Shaping an antibody against an Arcanobacterium thioredoxin domain

The target was a thioredoxin domain-containing protein from Arcanobacterium, possibly a single domain of it: MNVADSEITLRFYFASWSLPSKQMRHIFDEVALDLDRHVKNVPELSGTPLRVLVVDVDQEPAPVETHGITKVPTIQLSTNSQDLITLIGARPKLALRSDLITALEIHSNKARVTKE

The starting binder was an antibody Fv: VH: EVQLLESGGGLVQPGGSLRLSCAASGFTFSKYYMMWVRQAPGKGLEWVSSINRSGRFTFYADTVKGRFTISRDNSKNTLYLQMNSLRAEDTAVYYCARMDVSGSPYLDYWGQGTLVTVSS VL: QSALTQPASVSGSPGQSITISCTGTSSDGVDMNSISWYQQHPGKAPKLMIYDVSKRASGVSNRFSGSKSGNTASLTISGLQAEDEADYYCSSPNLNDERVFGTGTKVTVL

Predicted complex (target, then binder):
Amino acid sequence: MNVADSEITLRFYFASWSLPSKQMRHIFDEVALDLDRHVKNVPELSGTPLRVLVVDVDQEPAPVETHGITKVPTIQLSTNSQDLITLIGARPKLALRSDLITALEIHSNKARVTKE
Amino acid sequence: EVQLLESGGGLVQPGGSLRLSCAASGFTFSKYYMMWVRQAPGKGLEWVSSINRSGRFTFYADTVKGRFTISRDNSKNTLYLQMNSLRAEDTAVYYCARMDVSGSPYLDYWGQGTLVTVSS
Amino acid sequence: QSALTQPASVSGSPGQSITISCTGTSSDGVDMNSISWYQQHPGKAPKLMIYDVSKRASGVSNRFSGSKSGNTASLTISGLQAEDEADYYCSSPNLNDERVFGTGTKVTVL
Repeated sequence: MNVADSEITLRFYFASWSLPSKQMRHIFDEVALDLDRHVKNVPELSGTPLRVLVVDVDQEPAPVETHGITKVPTIQLSTNSQDLITLIGARPKLALRSDLITALEIHSNKARVTKE
Repeated sequence: EVQLLESGGGLVQPGGSLRLSCAASGFTFSKYYMMWVRQAPGKGLEWVSSINRSGRFTFYADTVKGRFTISRDNSKNTLYLQMNSLRAEDTAVYYCARMDVSGSPYLDYWGQGTLVTVSS
Repeated sequence: QSALTQPASVSGSPGQSITISCTGTSSDGVDMNSISWYQQHPGKAPKLMIYDVSKRASGVSNRFSGSKSGNTASLTISGLQAEDEADYYCSSPNLNDERVFGTGTKVTVL
């Protein structure tokens, strides 16, 4: 297994000048906790750290440039080698959680097949 | 002292184009968000477009989306508004404004404005 | 129709206090906690007076004060003076990343 693909990073991009991105923050925080619990309960991912980052697009230009972010709010789930999902715009908690969990489950199925 | 000076306004036919400029001085231009706000004769203020410090994030009112492009050149301390496919309802004084985001966004300095007249 | 509604005009005599209202609608998603107020004299650019509902901009007289109750922000001018005669606009962001300006209020000093 490639060590570079063993870490999963969840990023939330926001801006102080963007009302929808500021209001999305508490939804993101709740879903991030749900996602962390989900990762710990999936056998293929149980040893994989979930890294959660909150990025102010004006204070932290490097990740914004590296990941091609041009809109806020944006939520991105990735490994070191691939983007699992990018979600642009504010959305309800259940929709956000569903999309992120689905992306993780697709990824964990690929990880299981690769080990076999 | 903070100064913002708009230029590039004038008389143009419908369907035509103009580029507005806003020359900034007296502050570190690259650290500030910028905005265009317009005011038709005898009317109120209308937000047109905004741009963040780097120019990477841009926003437009629905009335101008697809026709206007905001940009900036931080090396020249200049904000731009490219206006294409101009219509009679675009006739207004166009103001350049500096946006402070220490807290909720507000416009702490404004230029004197430049008049755009769209007339057949 | 603007998402922030102001009375078209307000008048008062020198020395009086006047209040200008700025009312958002719940369907527009305007952030009433982020209201700022701008003064505009005829032929001049707008000038920031109040930000974050109640904070005075640098150099603005303490005769100007801002407040909010529910969906209505208010600008109060106490000790009304001739130079206060101008147009006044409230403004705030909305949930669509737009900047909204109020409909504007002409203040007349009698």

The site spanned target residues S16 to Q23, V57 to Q59, V64, E65 and G68 to V72, a mix of loops and helices. Binder residues carry H: or L: for the heavy or light chain and are numbered sequentially along each; target residues have no prefix. Every complex here was modeled, so structures and binding outcomes alike are predictions, not measurements.

At the start, W17 was surrounded by H:Y33, H:N52, H:F57, H:F59, H:V101 and H:P105. H:F57 also lay against V57, V64 and the stretch from I69 to V72, while H:Y33, H:N52 and H:R53 met D58. The light chain covered S18 to P20. Each mutant was built on the running best and compared with it.

The first mutant, H:R56->V/H:V101->L/L:L95->Y, was predicted to be deleterious. In CDR-H2, valine touched T70 but gave up the arginine's contact with V64 and its hydrogen bond to the I69 backbone. H:L101 stayed on W17, and L:Y95 reached Q23 as well as L19. The lost bond may have mattered, but no single replacement could be blamed.

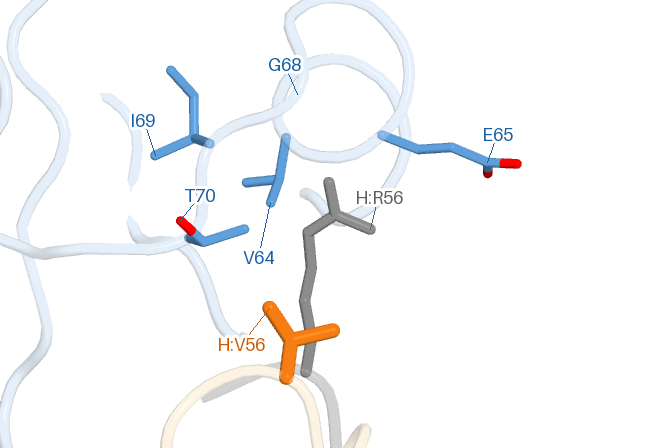
H:R56->V near target V64, I69 and T70, with the old side chain gray, the new one orange and the target's residues blue. Each close-up shows one of several predicted models, with close polar atoms joined by dashes; the discussion ignores those that don't recur across predictions.

H:Y33->F/H:V101->Q/L:N94->Y was predicted to be strongly deleterious. The model could no longer place the antibody reliably, leaving no new contacts to read. Two of the replacements altered neighbors of W17 and the third put a ring at the edge of L19 and P20, but their effects could not be separated.

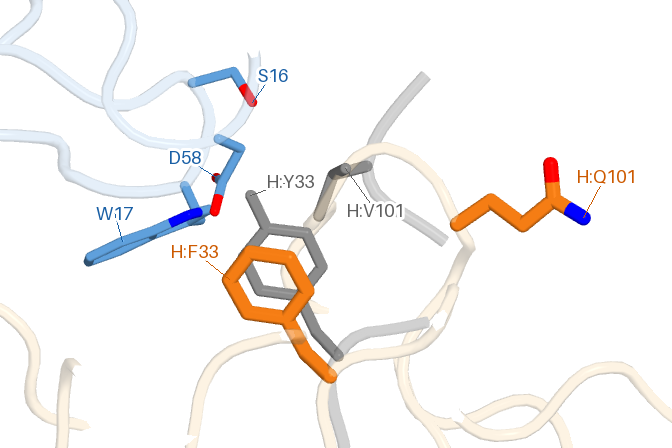
H:Y33->F and H:V101->Q beside target S16, W17 and D58.

On its own, H:R53->N had a deleterious predicted effect. The arginine had rested against D58, which the shorter, neutral asparagine only grazed. H:N52 and H:F57 also lost touch with W17, although H:R56 picked up E65. A long, positive side chain seemed to suit this acidic spot.

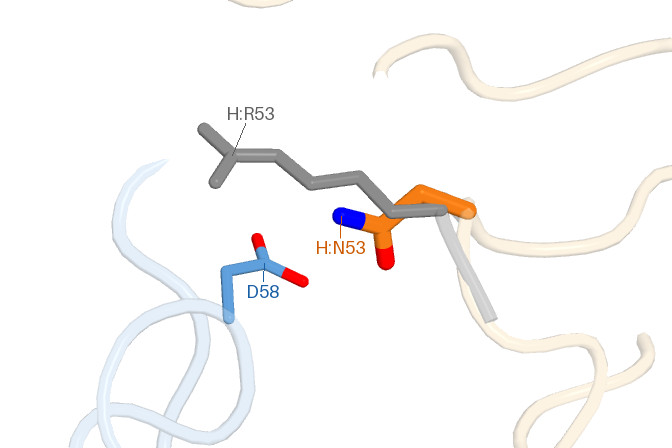
H:R53->N beside target D58.

For L:N94->A, in CDR-L3, the prediction was severely deleterious, with no dependable binding pose. The asparagine had only brushed L19 and P20, so its contacts did not explain the result. It may have helped to shape its loop.

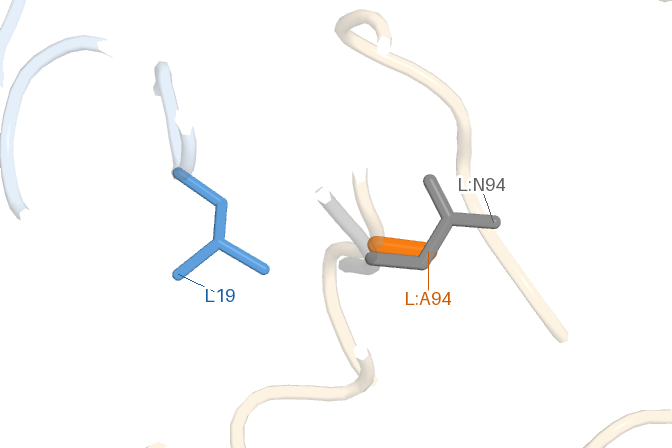
L:N94->A near target L19.

Next door, L:L95->H was predicted to be deleterious. Histidine made a hydrogen bond to Q23 but abandoned the leucine's packing against L19. Apparently an exposed polar bond, which competes with water, was a poor trade for hydrophobic contact.

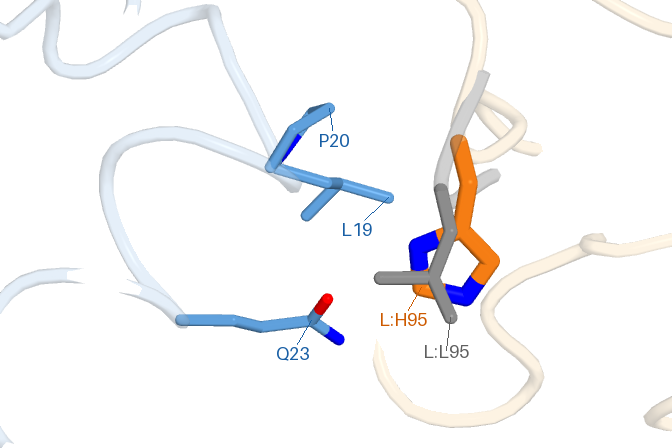
L:L95->H among target L19, P20 and Q23.

H:G103->S, in CDR-H3, also came out as deleterious in the prediction. Both residues merely skimmed S16 and K22, so the contacts offered no reason. Glycine allows backbone angles that serine disfavors, and the loop may have needed them.

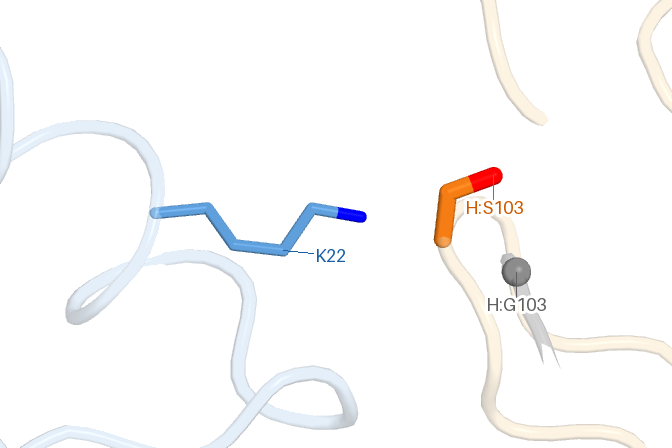
H:G103->S near target K22.

L:D97->Y was predicted to be highly deleterious. This CDR-L3 aspartate had hydrogen-bonded to S18 and nestled against S18 and P20; with tyrosine, no trustworthy complex emerged. A bulky ring probably could not replace a compact carboxylate there.

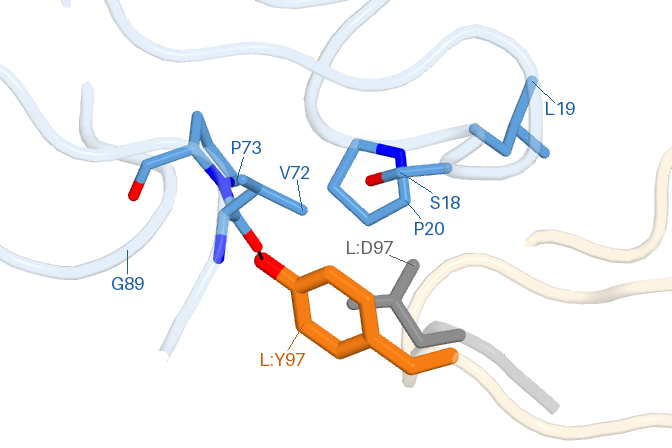
L:D97->Y near target S18, L19, P20 and V72.

Tried alone, H:Y33->F was predicted to be beneficial, and it became the running best. This CDR-H1 position lost its hydrogen bonds to W17 and D58 and its packing on D58, but the ring stayed against W17. Elsewhere, L:D97 gained a hydrogen bond to the L19 backbone. The ring evidently mattered more than the hydroxyl, and the earlier triple mutant's collapse now pointed toward its other replacements or their combination.

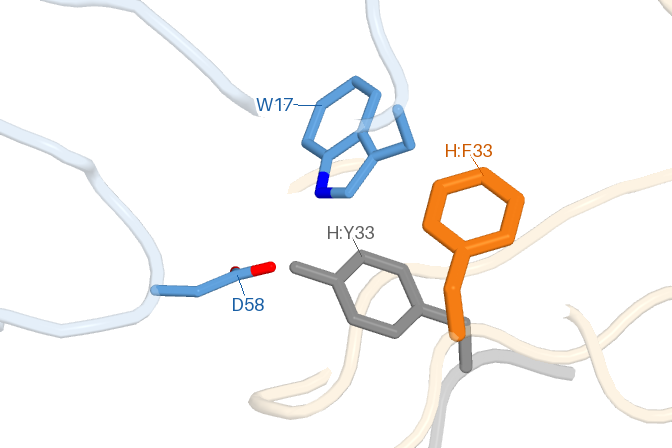
H:Y33->F beside target W17 and D58.

On that background, H:R53->N/H:P105->D/L:N94->L was predicted to be deleterious. H:N53 kept the arginine's contact and backbone hydrogen bond with D58, and L:L94 stayed at the fringe of L19 and P20. In CDR-H3, however, aspartate barely reached K22, whereas proline had lain against W17. H:V101 traded packing on S16 for a backbone hydrogen bond, and L:D97 lost its bond to L19. Uncovering W17 was one plausible cost. The pose survived, so asparagine at L:94 was not indispensable for docking in the model.

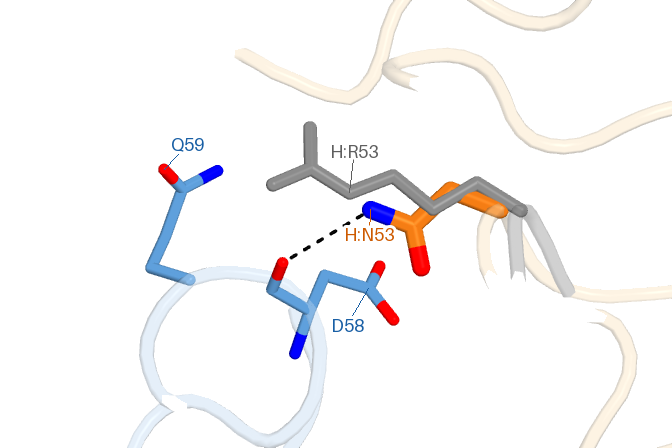
H:R53->N near target D58 and Q59.

The prediction for L:S34->G, in CDR-L1, was deleterious. Neither residue made lasting contact with the target, yet H:V101 slipped off S16, which suggested an indirect effect on the neighboring loops.

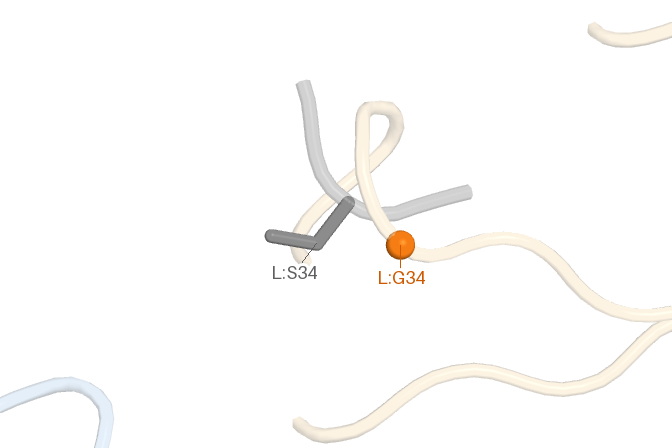
L:S34->G, with no target residue close enough to be drawn.

H:T58->I/L:N33->D/L:S34->G was predicted to be beneficial, and all three replacements joined H:F33 in the running best. None of these positions held a steady contact with the target, before or after. Instead, H:R53 exchanged its hydrogen bond to the D58 backbone for a salt bridge with D58, the H:G103 backbone bonded to K22, and H:R56 left V64. The loops may have settled into a better arrangement. Since L:S34->G had been unfavorable alone, the gain presumably came from its companions or from the combination.

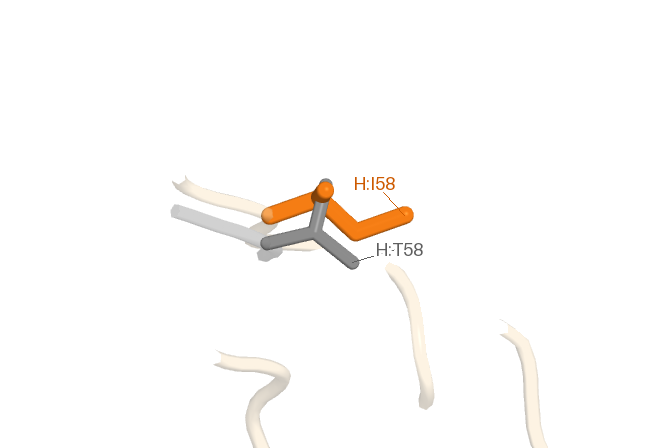
H:T58->I, with no target residue close enough to be drawn.

L:D97->A was predicted to be sharply deleterious, and the antibody again had no reliable placement. Alanine could not make the aspartate's hydrogen bonds to S18 and the L19 backbone. With a small residue faring as poorly as a large one, bulk alone seemed an insufficient explanation.

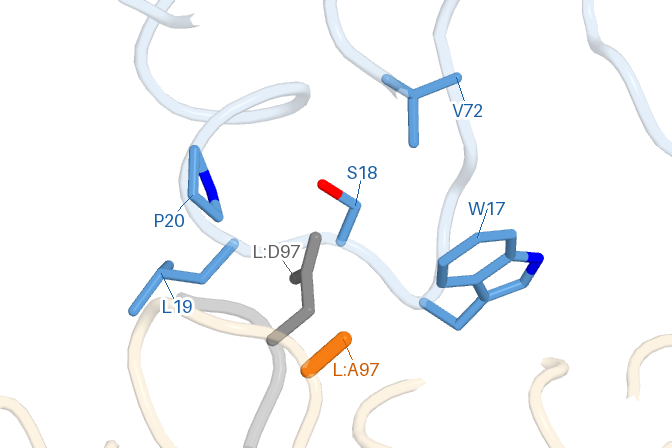
L:D97->A near target S18, L19 and P20.

A large deleterious effect was predicted for H:R56->Y/H:S104->D/L:D97->E. H:Y56 added a hydrogen bond to E65, which the arginine had simply touched, and H:D104 remained at the margin of K22. L:E97 kept the S18 bond and the contacts with S18 and P20, but not the bond to the L19 backbone. The H:R53 salt bridge disappeared, and H:V101 left both S16 and W17. Glutamate may have been too long, though this mutant did not isolate it.

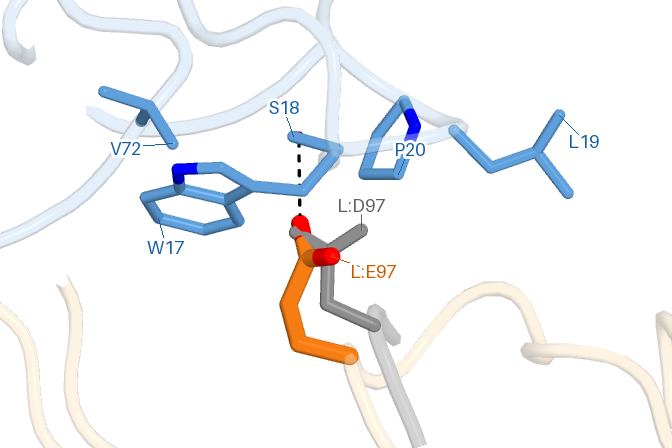
L:D97->E near target S18, L19 and P20.

H:F33->L/H:M99->L/H:V101->T proved deleterious in the prediction. H:L33 and H:T101 still touched W17, but leucine at H:99 lost the methionine's contact with it, and threonine lost the valine's contact with S16. The H:R53 salt bridge and the bond from H:G103 to K22 also went. Together the replacements probably loosened the enclosure around W17.

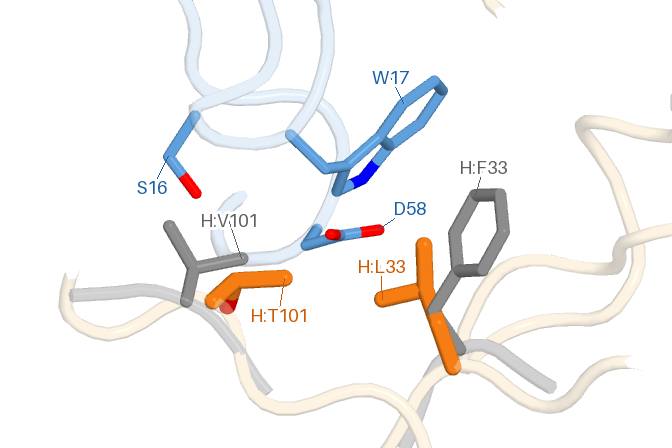
H:V101->T and H:F33->L around target S16, W17 and D58.

By itself, H:F33->L was likewise predicted to be deleterious. Leucine still reached W17, but H:M99 no longer did, and the H:R53 salt bridge broke. A flat aromatic ring seemed to support the surrounding contacts better than a branched aliphatic group.

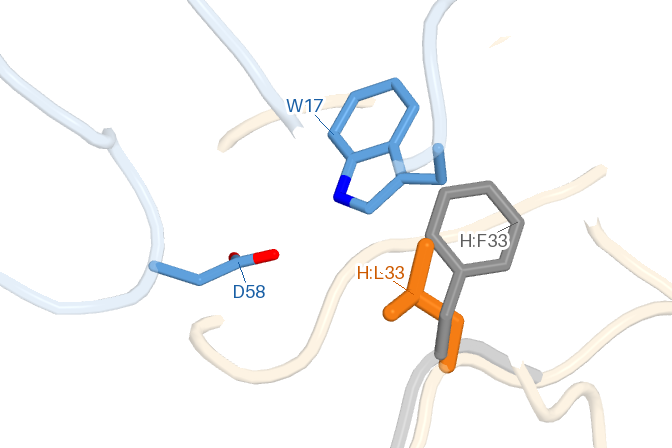
H:F33->L beside target W17 and D58.

The overall best design carried H:Y33->F/H:T58->I/L:N33->D/L:S34->G. It had a confidently modeled interface and was predicted to bind far better than the start.

Its sequence was: VH: EVQLLESGGGLVQPGGSLRLSCAASGFTFSKYFMMWVRQAPGKGLEWVSSINRSGRFIFYADTVKGRFTISRDNSKNTLYLQMNSLRAEDTAVYYCARMDVSGSPYLDYWGQGTLVTVSS VL: QSALTQPASVSGSPGQSITISCTGTSSDGVDMDGISWYQQHPGKAPKLMIYDVSKRASGVSNRFSGSKSGNTASLTISGLQAEDEADYYCSSPNLNDERVFGTGTKVTVL

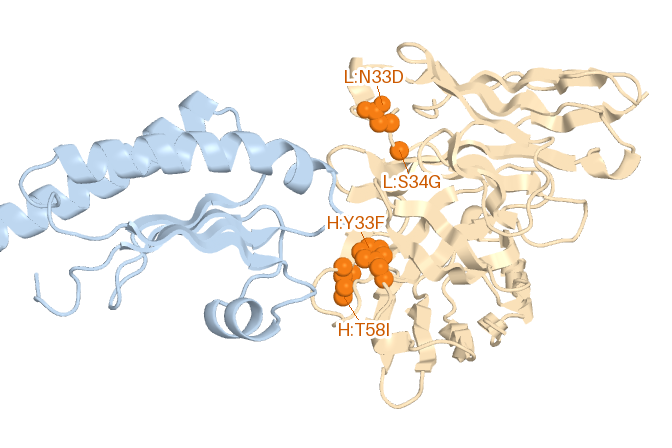
The final complex, with the target pale blue, the binder pale orange and the side chains that differ from the start as orange spheres.

For this target, the predictions favored a largely hydrophobic enclosure for W17: phenylalanine at H:33, ahead of tyrosine or leucine, alongside H:F57, H:F59, H:M99, H:V101 and H:P105. H:F57 and H:F59 were never varied, so their roles rested on contacts alone. At D58, the preferred design offered a hydrogen bond from H:N52 and a positive charge from H:R53. Around S18 to P20, the predictions favored a short carboxylate at L:97 and leucine at L:95. They also favored keeping H:G103 and L:N94, and, as a set, H:I58, L:D33 and L:G34 behind the interface. They argued against replacing L:D97, shortening H:R53, thinning the cover on W17, or giving up packing on L19 for a peripheral hydrogen bond.